# Exploring a nanobody against Regulator of SigK

The target is Regulator of SigK from Flavobacteriales, possibly one domain of it.

Target sequence: MMDKKMLLENGLLAQYVLGELNAKDREQIEQLLASDAELKAHFDQLEADFEQLGQDNAIAPPAAVKSQLLDAIKSSASNDTKVVHLQPKNNTKWYLGIAASIAAFLLAGSFWMYNQLNDVKQQLQTVESNNTELNTTIEVLNKELQDTNTFYTAIVNPDTEQYILKGNDLLPEAKVVSYVNHKTKSVVINTERLPKLDADHDYQMWADVEGEMINMGVISKDKNLMTMAYIDHAESLNITIEPAGGNDHPTVEKLVTNVYIN

Starting nanobody, numbered sequentially rather than by an antibody scheme: QVQLQESGGGLVQPGGSLRLSCAASGSISEIKWAGWYRQAPGKQREPVAISYSEDNLRYAEPVKGRFTISRDNAQNKVYLQMNSLKPEDTAVYYCWLLFRPTFSSSWGQGTQVTVSS

This is the structural model for those sequences.
Amino acid sequence: MMDKKMLLENGLLAQYVLGELNAKDREQIEQLLASDAELKAHFDQLEADFEQLGQDNAIAPPAAVKSQLLDAIKSSASNDTKVVHLQPKNNTKWYLGIAASIAAFLLAGSFWMYNQLNDVKQQLQTVESNNTELNTTIEVLNKELQDTNTFYTAIVNPDTEQYILKGNDLLPEAKVVSYVNHKTKSVVINTERLPKLDADHDYQMWADVEGEMINMGVISKDKNLMTMAYIDHAESLNITIEPAGGNDHPTVEKLVTNVYIN
Amino acid sequence: QVQLQESGGGLVQPGGSLRLSCAASGSISEIKWAGWYRQAPGKQREPVAISYSEDNLRYAEPVKGRFTISRDNAQNKVYLQMNSLKPEDTAVYYCWLLFRPTFSSSWGQGTQVTVSS
């Protein structure tokens, strides 16, 4: 319930010294002080600081042992009338000591409250940052879900035809699955089984239309499922290895997969 | 497997002409794509002329207007007519054919073309 960290951070030790805590909290603090030498040392320093404040605000002669020498000095002259300075200044000394103690307590409380306010501000900033990050994550996930649903509906459409492009001797392990819909004029490809290329090369897809090779797009290295351009009257779909960014005509000796379509 | 045999290479003077021929044997497959490639000493093999169909042809820039690729699909032959030859055309020339319906391809063994005085 009450722990060492709370006592050190909350000013509860100062309230305990001033007798402002209820009996329950006072007993808890006393138990912690009895069991924790570091906390006890901190309490003793705090108590000594309060005692020092009272002493520092006392009306006293400069630096000397004022009270014991007081009688000797004051007896010798005007000061036989004892401390007139002490009588009025005893009252001033007492009020000045009380005021200094209250000021020290208020300063300590104000400092403690300032630290608590800063802690709450930092926690608020952390929550705001986490909320922003969570909202960003939700937006990314929603976009991924929408993209996935778009590909799913394109693939399962009853008019969508599947064509499998198998790797040739250059790339015998390659396999690309194409999903072609002649009514919606859409092409989706799955390139999961297409070996990766170095940074200087890209795969590029082409439609063959009566001997003319029409660019369908450069295959993305970042995705396994993507849309390609639909080409009317394509007789075959073909994939070549090209320079990075693609080419305006196929490098025919670098054909790695193809399929006839109708 | 289809085997390719190049012929027509040799030594020629600058400004001269050569006609390379590539004959495919061992199959009844139809030529879909055809190409001539060359490899100069210390260089990588590079395309020279590509035939996508009888009417759809592409040439490398250094040979445009000087070289002509043609084909005889009935005889499974491909030709490269090389005119106005230059010393920089010196290379081993390779035939490359891709056949339908299998999309299998083959390289020839290469024929040396040397252009020098």

All structures and binding outcomes here are computed, not measured.

## 1. Is Y52W an upgrade over the starting design?

No, it is predicted to be a large downgrade. In the binder's CDR2, Tyr52 rests against the target's Met213, Pro250 and Val252 and hydrogen-bonds to the Pro250 backbone. With tryptophan, the nanobody cannot be placed reliably, perhaps because the bulkier ring fits poorly and lacks tyrosine's hydroxyl. The starting design remains the incumbent.

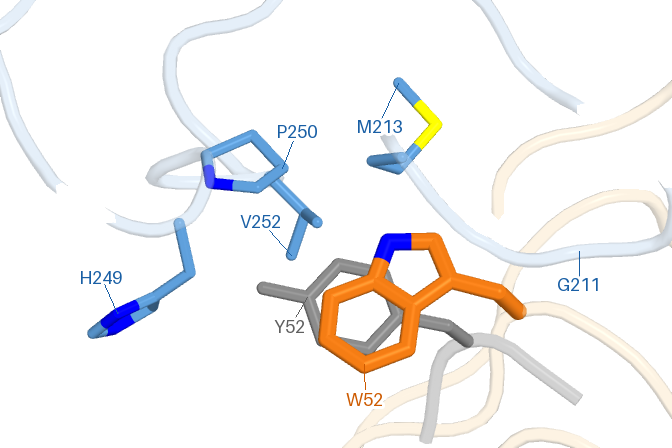
Y52W, with the old side chain gray, the new one orange, and target residues including Met213, Pro250 and Val252 blue. The close-ups each come from a single predicted structure, whose polar contacts are dashed; the discussion ignores those that don't recur across predictions.

## 2. If we swap in K32W, does the binder hold on any differently?

Yes, it is predicted to hold on better. Lys32 in CDR1 forms a salt bridge with the target's Asp208, whereas tryptophan packs against that residue. Burying a broad ring may be worth more here than a charge pair that competes with water. K32W is carried forward.

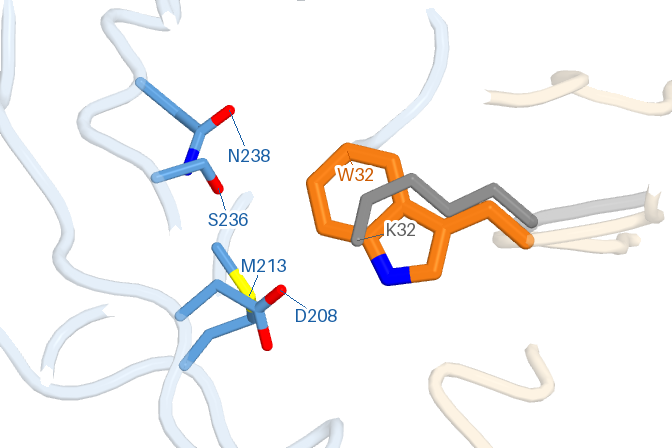
K32W beside the target's Asp208, Met213, Ser236 and Asn238.

## 3. Briefly, what does W96V do to binding?

It improves predicted binding. Trp96 in CDR3 touches the target's Val252 and Glu253, while valine reaches only Val252.

Elsewhere, binder Trp32 gains target Leu255, binder Trp33 gains target Thr240, and the backbone of binder Phe103 hydrogen-bonds to target Asn168. The binder's Tyr37 and Tyr52 lose packing against target Glu253 and Val252, respectively. The smaller side chain may let the surrounding loops settle more favorably. W96V is kept.

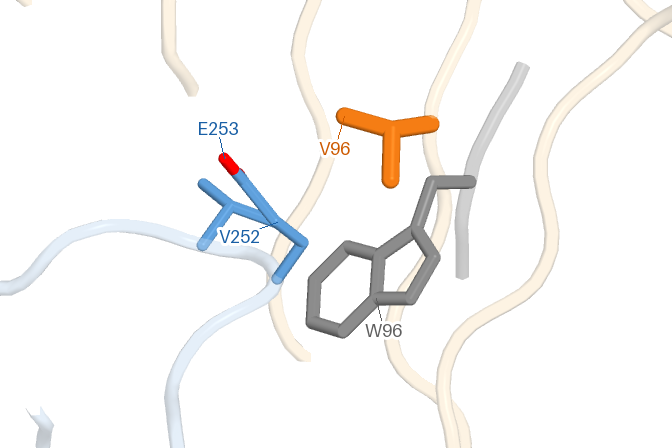
W96V next to the target's Val252 and Glu253.

## 4. Is E54R with S105H enhancing, neutral or detrimental for affinity?

Enhancing, by prediction. Position 54 in CDR2 has no stable target contact before or after. In CDR3, Ser105 touches the target's Glu253, and histidine keeps that contact while extending to target Leu170. The binder's framework Tyr37 also regains its packing against Glu253.

Histidine's longer reach is a plausible cause, but arginine could also suit this acidic site from a distance, so neither can take the credit. Both join the incumbent.

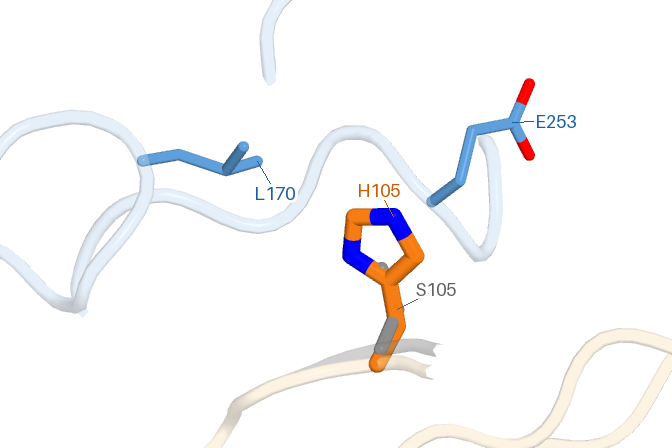
S105H with the target's Leu170 and Glu253.

## 5. Would the binder bind better or worse after W32F?

Worse, according to the prediction. The binder's Trp32 by now spans the target's Asp208, Met213, Asn238 and Leu255, and phenylalanine retains only Leu255. The smaller ring seems unable to cover this patch, and a new hydrogen bond and packing between binder Arg100 and target Tyr260 apparently do not compensate. Trp32 stays.

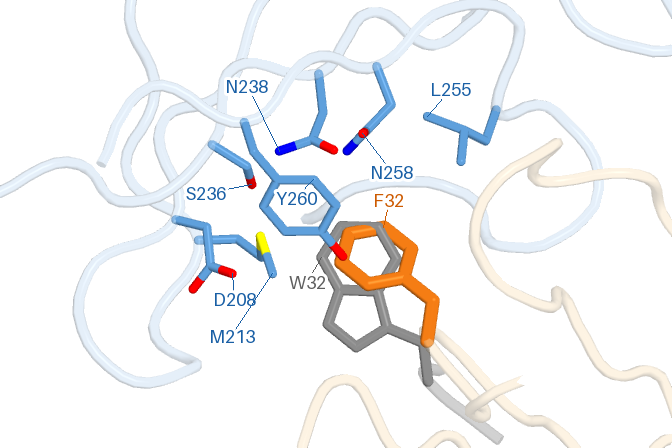
W32F among target residues including Asp208, Met213, Asn238 and Leu255.

## 6. What happens to binding when the binder carries V96W?

Binding is predicted to deteriorate sharply. Restoring this CDR3 tryptophan adds target Glu253 to the existing Val252 contact, and binder Tyr52 regains Val252. However, the binder's Trp33, Tyr52 and Asn56 lose packing against the target's Thr240, His249 and Gly211, respectively. As step 3 suggests, bulk here may keep other residues from seating well. Val96 stays.

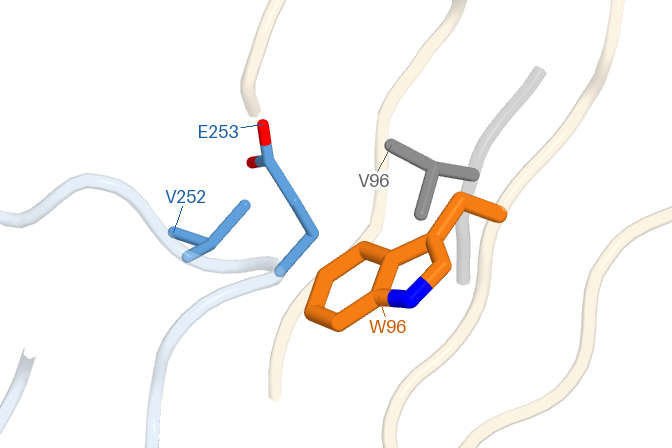
V96W beside the target's Val252 and Glu253.

## 7. Is I50V an upgrade over the incumbent?

No, it is a sideways move in predicted binding. Either side chain at this CDR2 position touches the target's Val252, so isoleucine's extra carbon appears dispensable. Binder Arg58 loses its hydrogen bond to target His249 at no evident cost. The incumbent keeps Ile50.

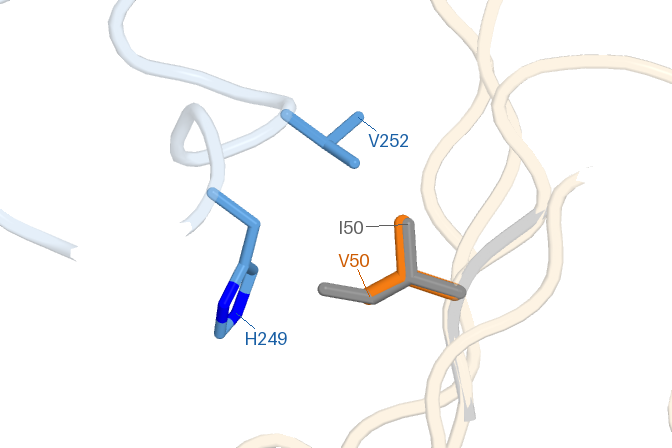
I50V near the target's His249 and Val252.

## 8. With Y52S swapped in, does the binder's grip change?

Yes, it is expected to lose much of its hold. The binder's Tyr52 lies against the target's Met213, His249 and Pro250 and hydrogen-bonds to the Pro250 backbone. The serine variant yields no dependable bound structure. Serine has a hydroxyl, but is probably too short to reach that backbone or replace the ring's packing. Tyr52 stays.

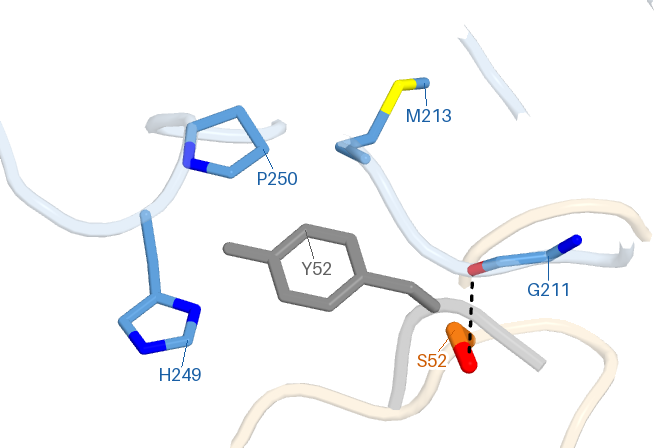
Y52S with the target's Gly211, Met213, His249 and Pro250.

## 9. In short, how does W33L affect binding?

It severely impairs predicted binding. Trp33 in CDR1 covers a largely nonpolar target patch made of Met213, Thr240, Pro250, Val252 and Leu255. With leucine, the binder's placement becomes uncertain. Hydrophobicity alone seems insufficient without tryptophan's wide, flat surface, and Trp33 is retained.

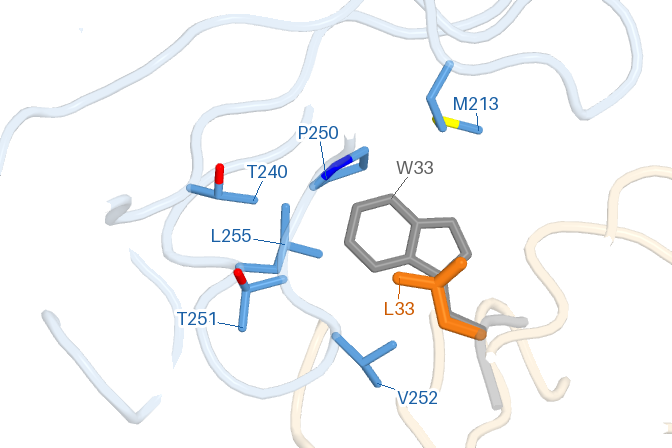
W33L laid onto the earlier design's pose, near target residues including Met213, Pro250, Val252 and Leu255.

## 10. How would you classify the effect of V96W plus H105N on affinity?

Strongly detrimental, as modelled. In CDR3, Trp96 again touches target Glu253 as well as Val252, while Asn105 loses histidine's contacts with target Leu170 and Glu253. Binder Tyr52 regains Val252, but the binder's Trp33 and Ser53 lose target Thr240 and Gly211, respectively. The backbone hydrogen bond from binder Phe103 to target Asn168 also disappears.

V96W alone causes a large setback, so the contribution of H105N is unclear. Neither replacement is kept.

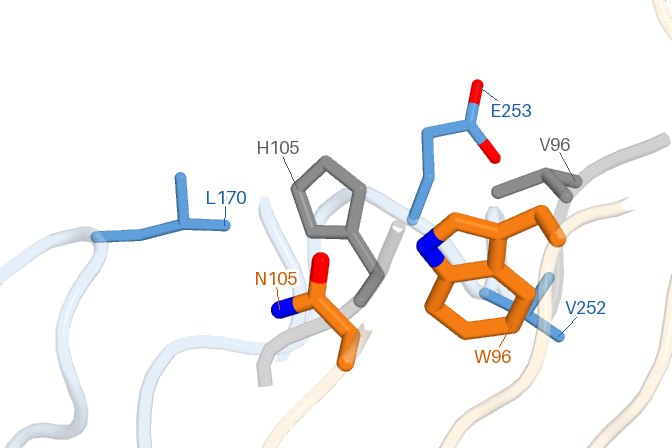
V96W and H105N with the target's Leu170, Val252 and Glu253.

## 11. Would binding be better or worse after S53A?

Neither, it is expected to be similar. Ser53 in CDR2 sits against the target's Gly211, while alanine only grazes that residue and neighboring Glu210.

Binder Arg54 gains packing against Glu210 and a salt bridge to target Glu235, and binder Asn56 hydrogen-bonds to the Glu210 backbone. Meanwhile, binder Trp32 loses target Asp208 and Met213. These gains and losses may cancel. Ser53 stays.

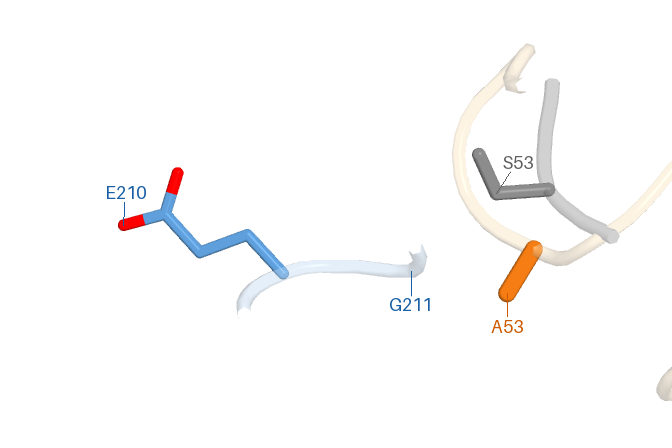
S53A beside the target's Glu210 and Gly211.

## 12. What happens to binding with both Y52P and F103Y?

Predicted binding deteriorates greatly, and no trustworthy bound arrangement emerges. In the incumbent, Phe103 in CDR3 packs against the target's Leu255, Asn258 and Tyr260, and its backbone hydrogen-bonds to target Asn168. Tyrosine would keep the ring and add a hydroxyl.

Proline at binder position 52 removes the ring that meets target Met213, His249 and Pro250, and it constrains the backbone. Earlier steps make Y52P the likelier cause, but the effects are not separated. Neither replacement is adopted.

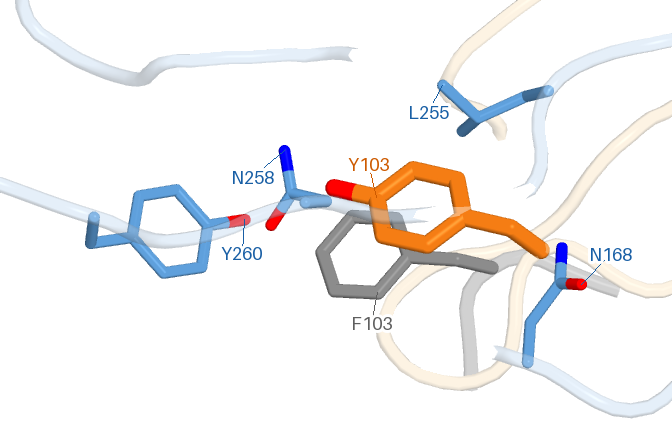
F103Y laid onto the earlier design's pose, with the target's Asn168, Leu255, Asn258 and Tyr260.

## 13. Is W32K an upgrade for binding?

No, it is a large predicted downgrade. Lysine removes the CDR1 ring that covers target Asp208, Met213, Asn238 and Leu255, and the binder no longer finds a convincing position. The starting design does accommodate Lys32, so the later replacements may have made the interface more reliant on tryptophan, though the contacts do not establish this. Trp32 stays.

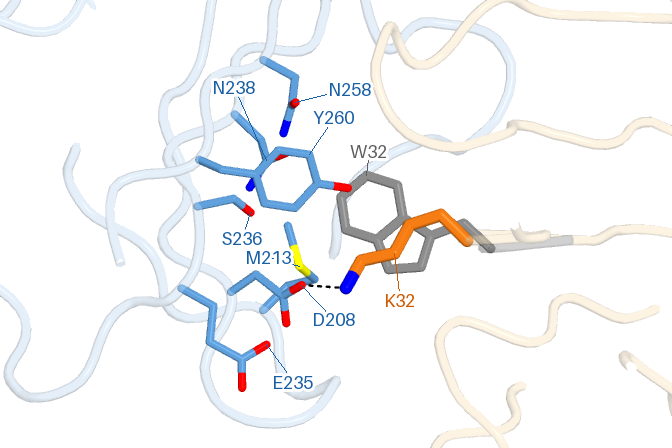
W32K among target residues including Asp208, Met213 and Asn238.

## 14. If we swap Y52W into the current incumbent, does it hold on differently?

Yes, its predicted hold is far weaker. The binder's Tyr52 packs against target Met213, His249 and Pro250 and bonds to the Pro250 backbone, while tryptophan again leaves the complex poorly defined. The changes elsewhere do not appear to have relaxed the preference for tyrosine. The incumbent stands.

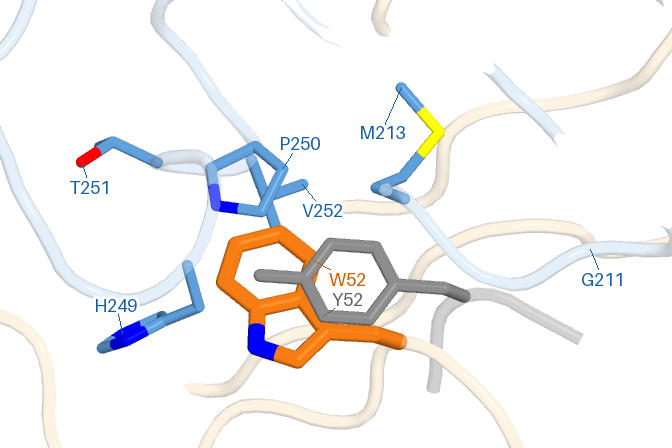
Y52W among target residues including Met213, His249, Pro250 and Val252.

## What does this target want from a binder?

The best design carries K32W, E54R, W96V and S105H. Its interface is modelled with confidence, and its predicted binding is far better than that of the starting design.

Best sequence: QVQLQESGGGLVQPGGSLRLSCAASGSISEIWWAGWYRQAPGKQREPVAISYSRDNLRYAEPVKGRFTISRDNAQNKVYLQMNSLKPEDTAVYYCVLLFRPTFSHSWGQGTQVTVSS

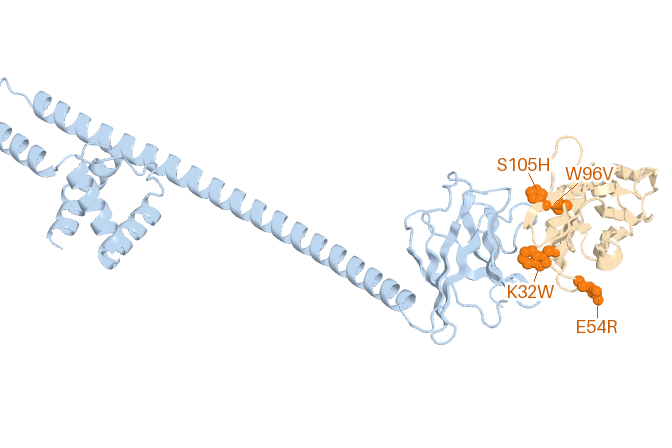
The final complex, with the target pale blue, the binder pale orange, and side chains that differ from the start as orange spheres.

The predictions favor specific aromatic residues in the binder's CDR1 and CDR2. Trp32 covers target Asp208, Met213, Asn238 and Leu255, Trp33 covers the target's nonpolar patch around Pro250 and Val252, and Tyr52 combines ring packing with a hydrogen bond to the Pro250 backbone. In CDR3, they favor a compact valine at position 96, against target Val252.

The binder's Arg54 and His105 are favored as a pair, with the histidine reaching target Leu170 and Glu253. Binder positions 50 and 53 tolerate slightly smaller side chains. The binder's Tyr37, Asn56, Arg58, Leu98, Phe103 and Trp107 also make contacts, but none is varied alone.

The predictions argue against phenylalanine or lysine at binder position 32, leucine at 33, tryptophan, serine and probably proline at 52, and bulky tryptophan at 96.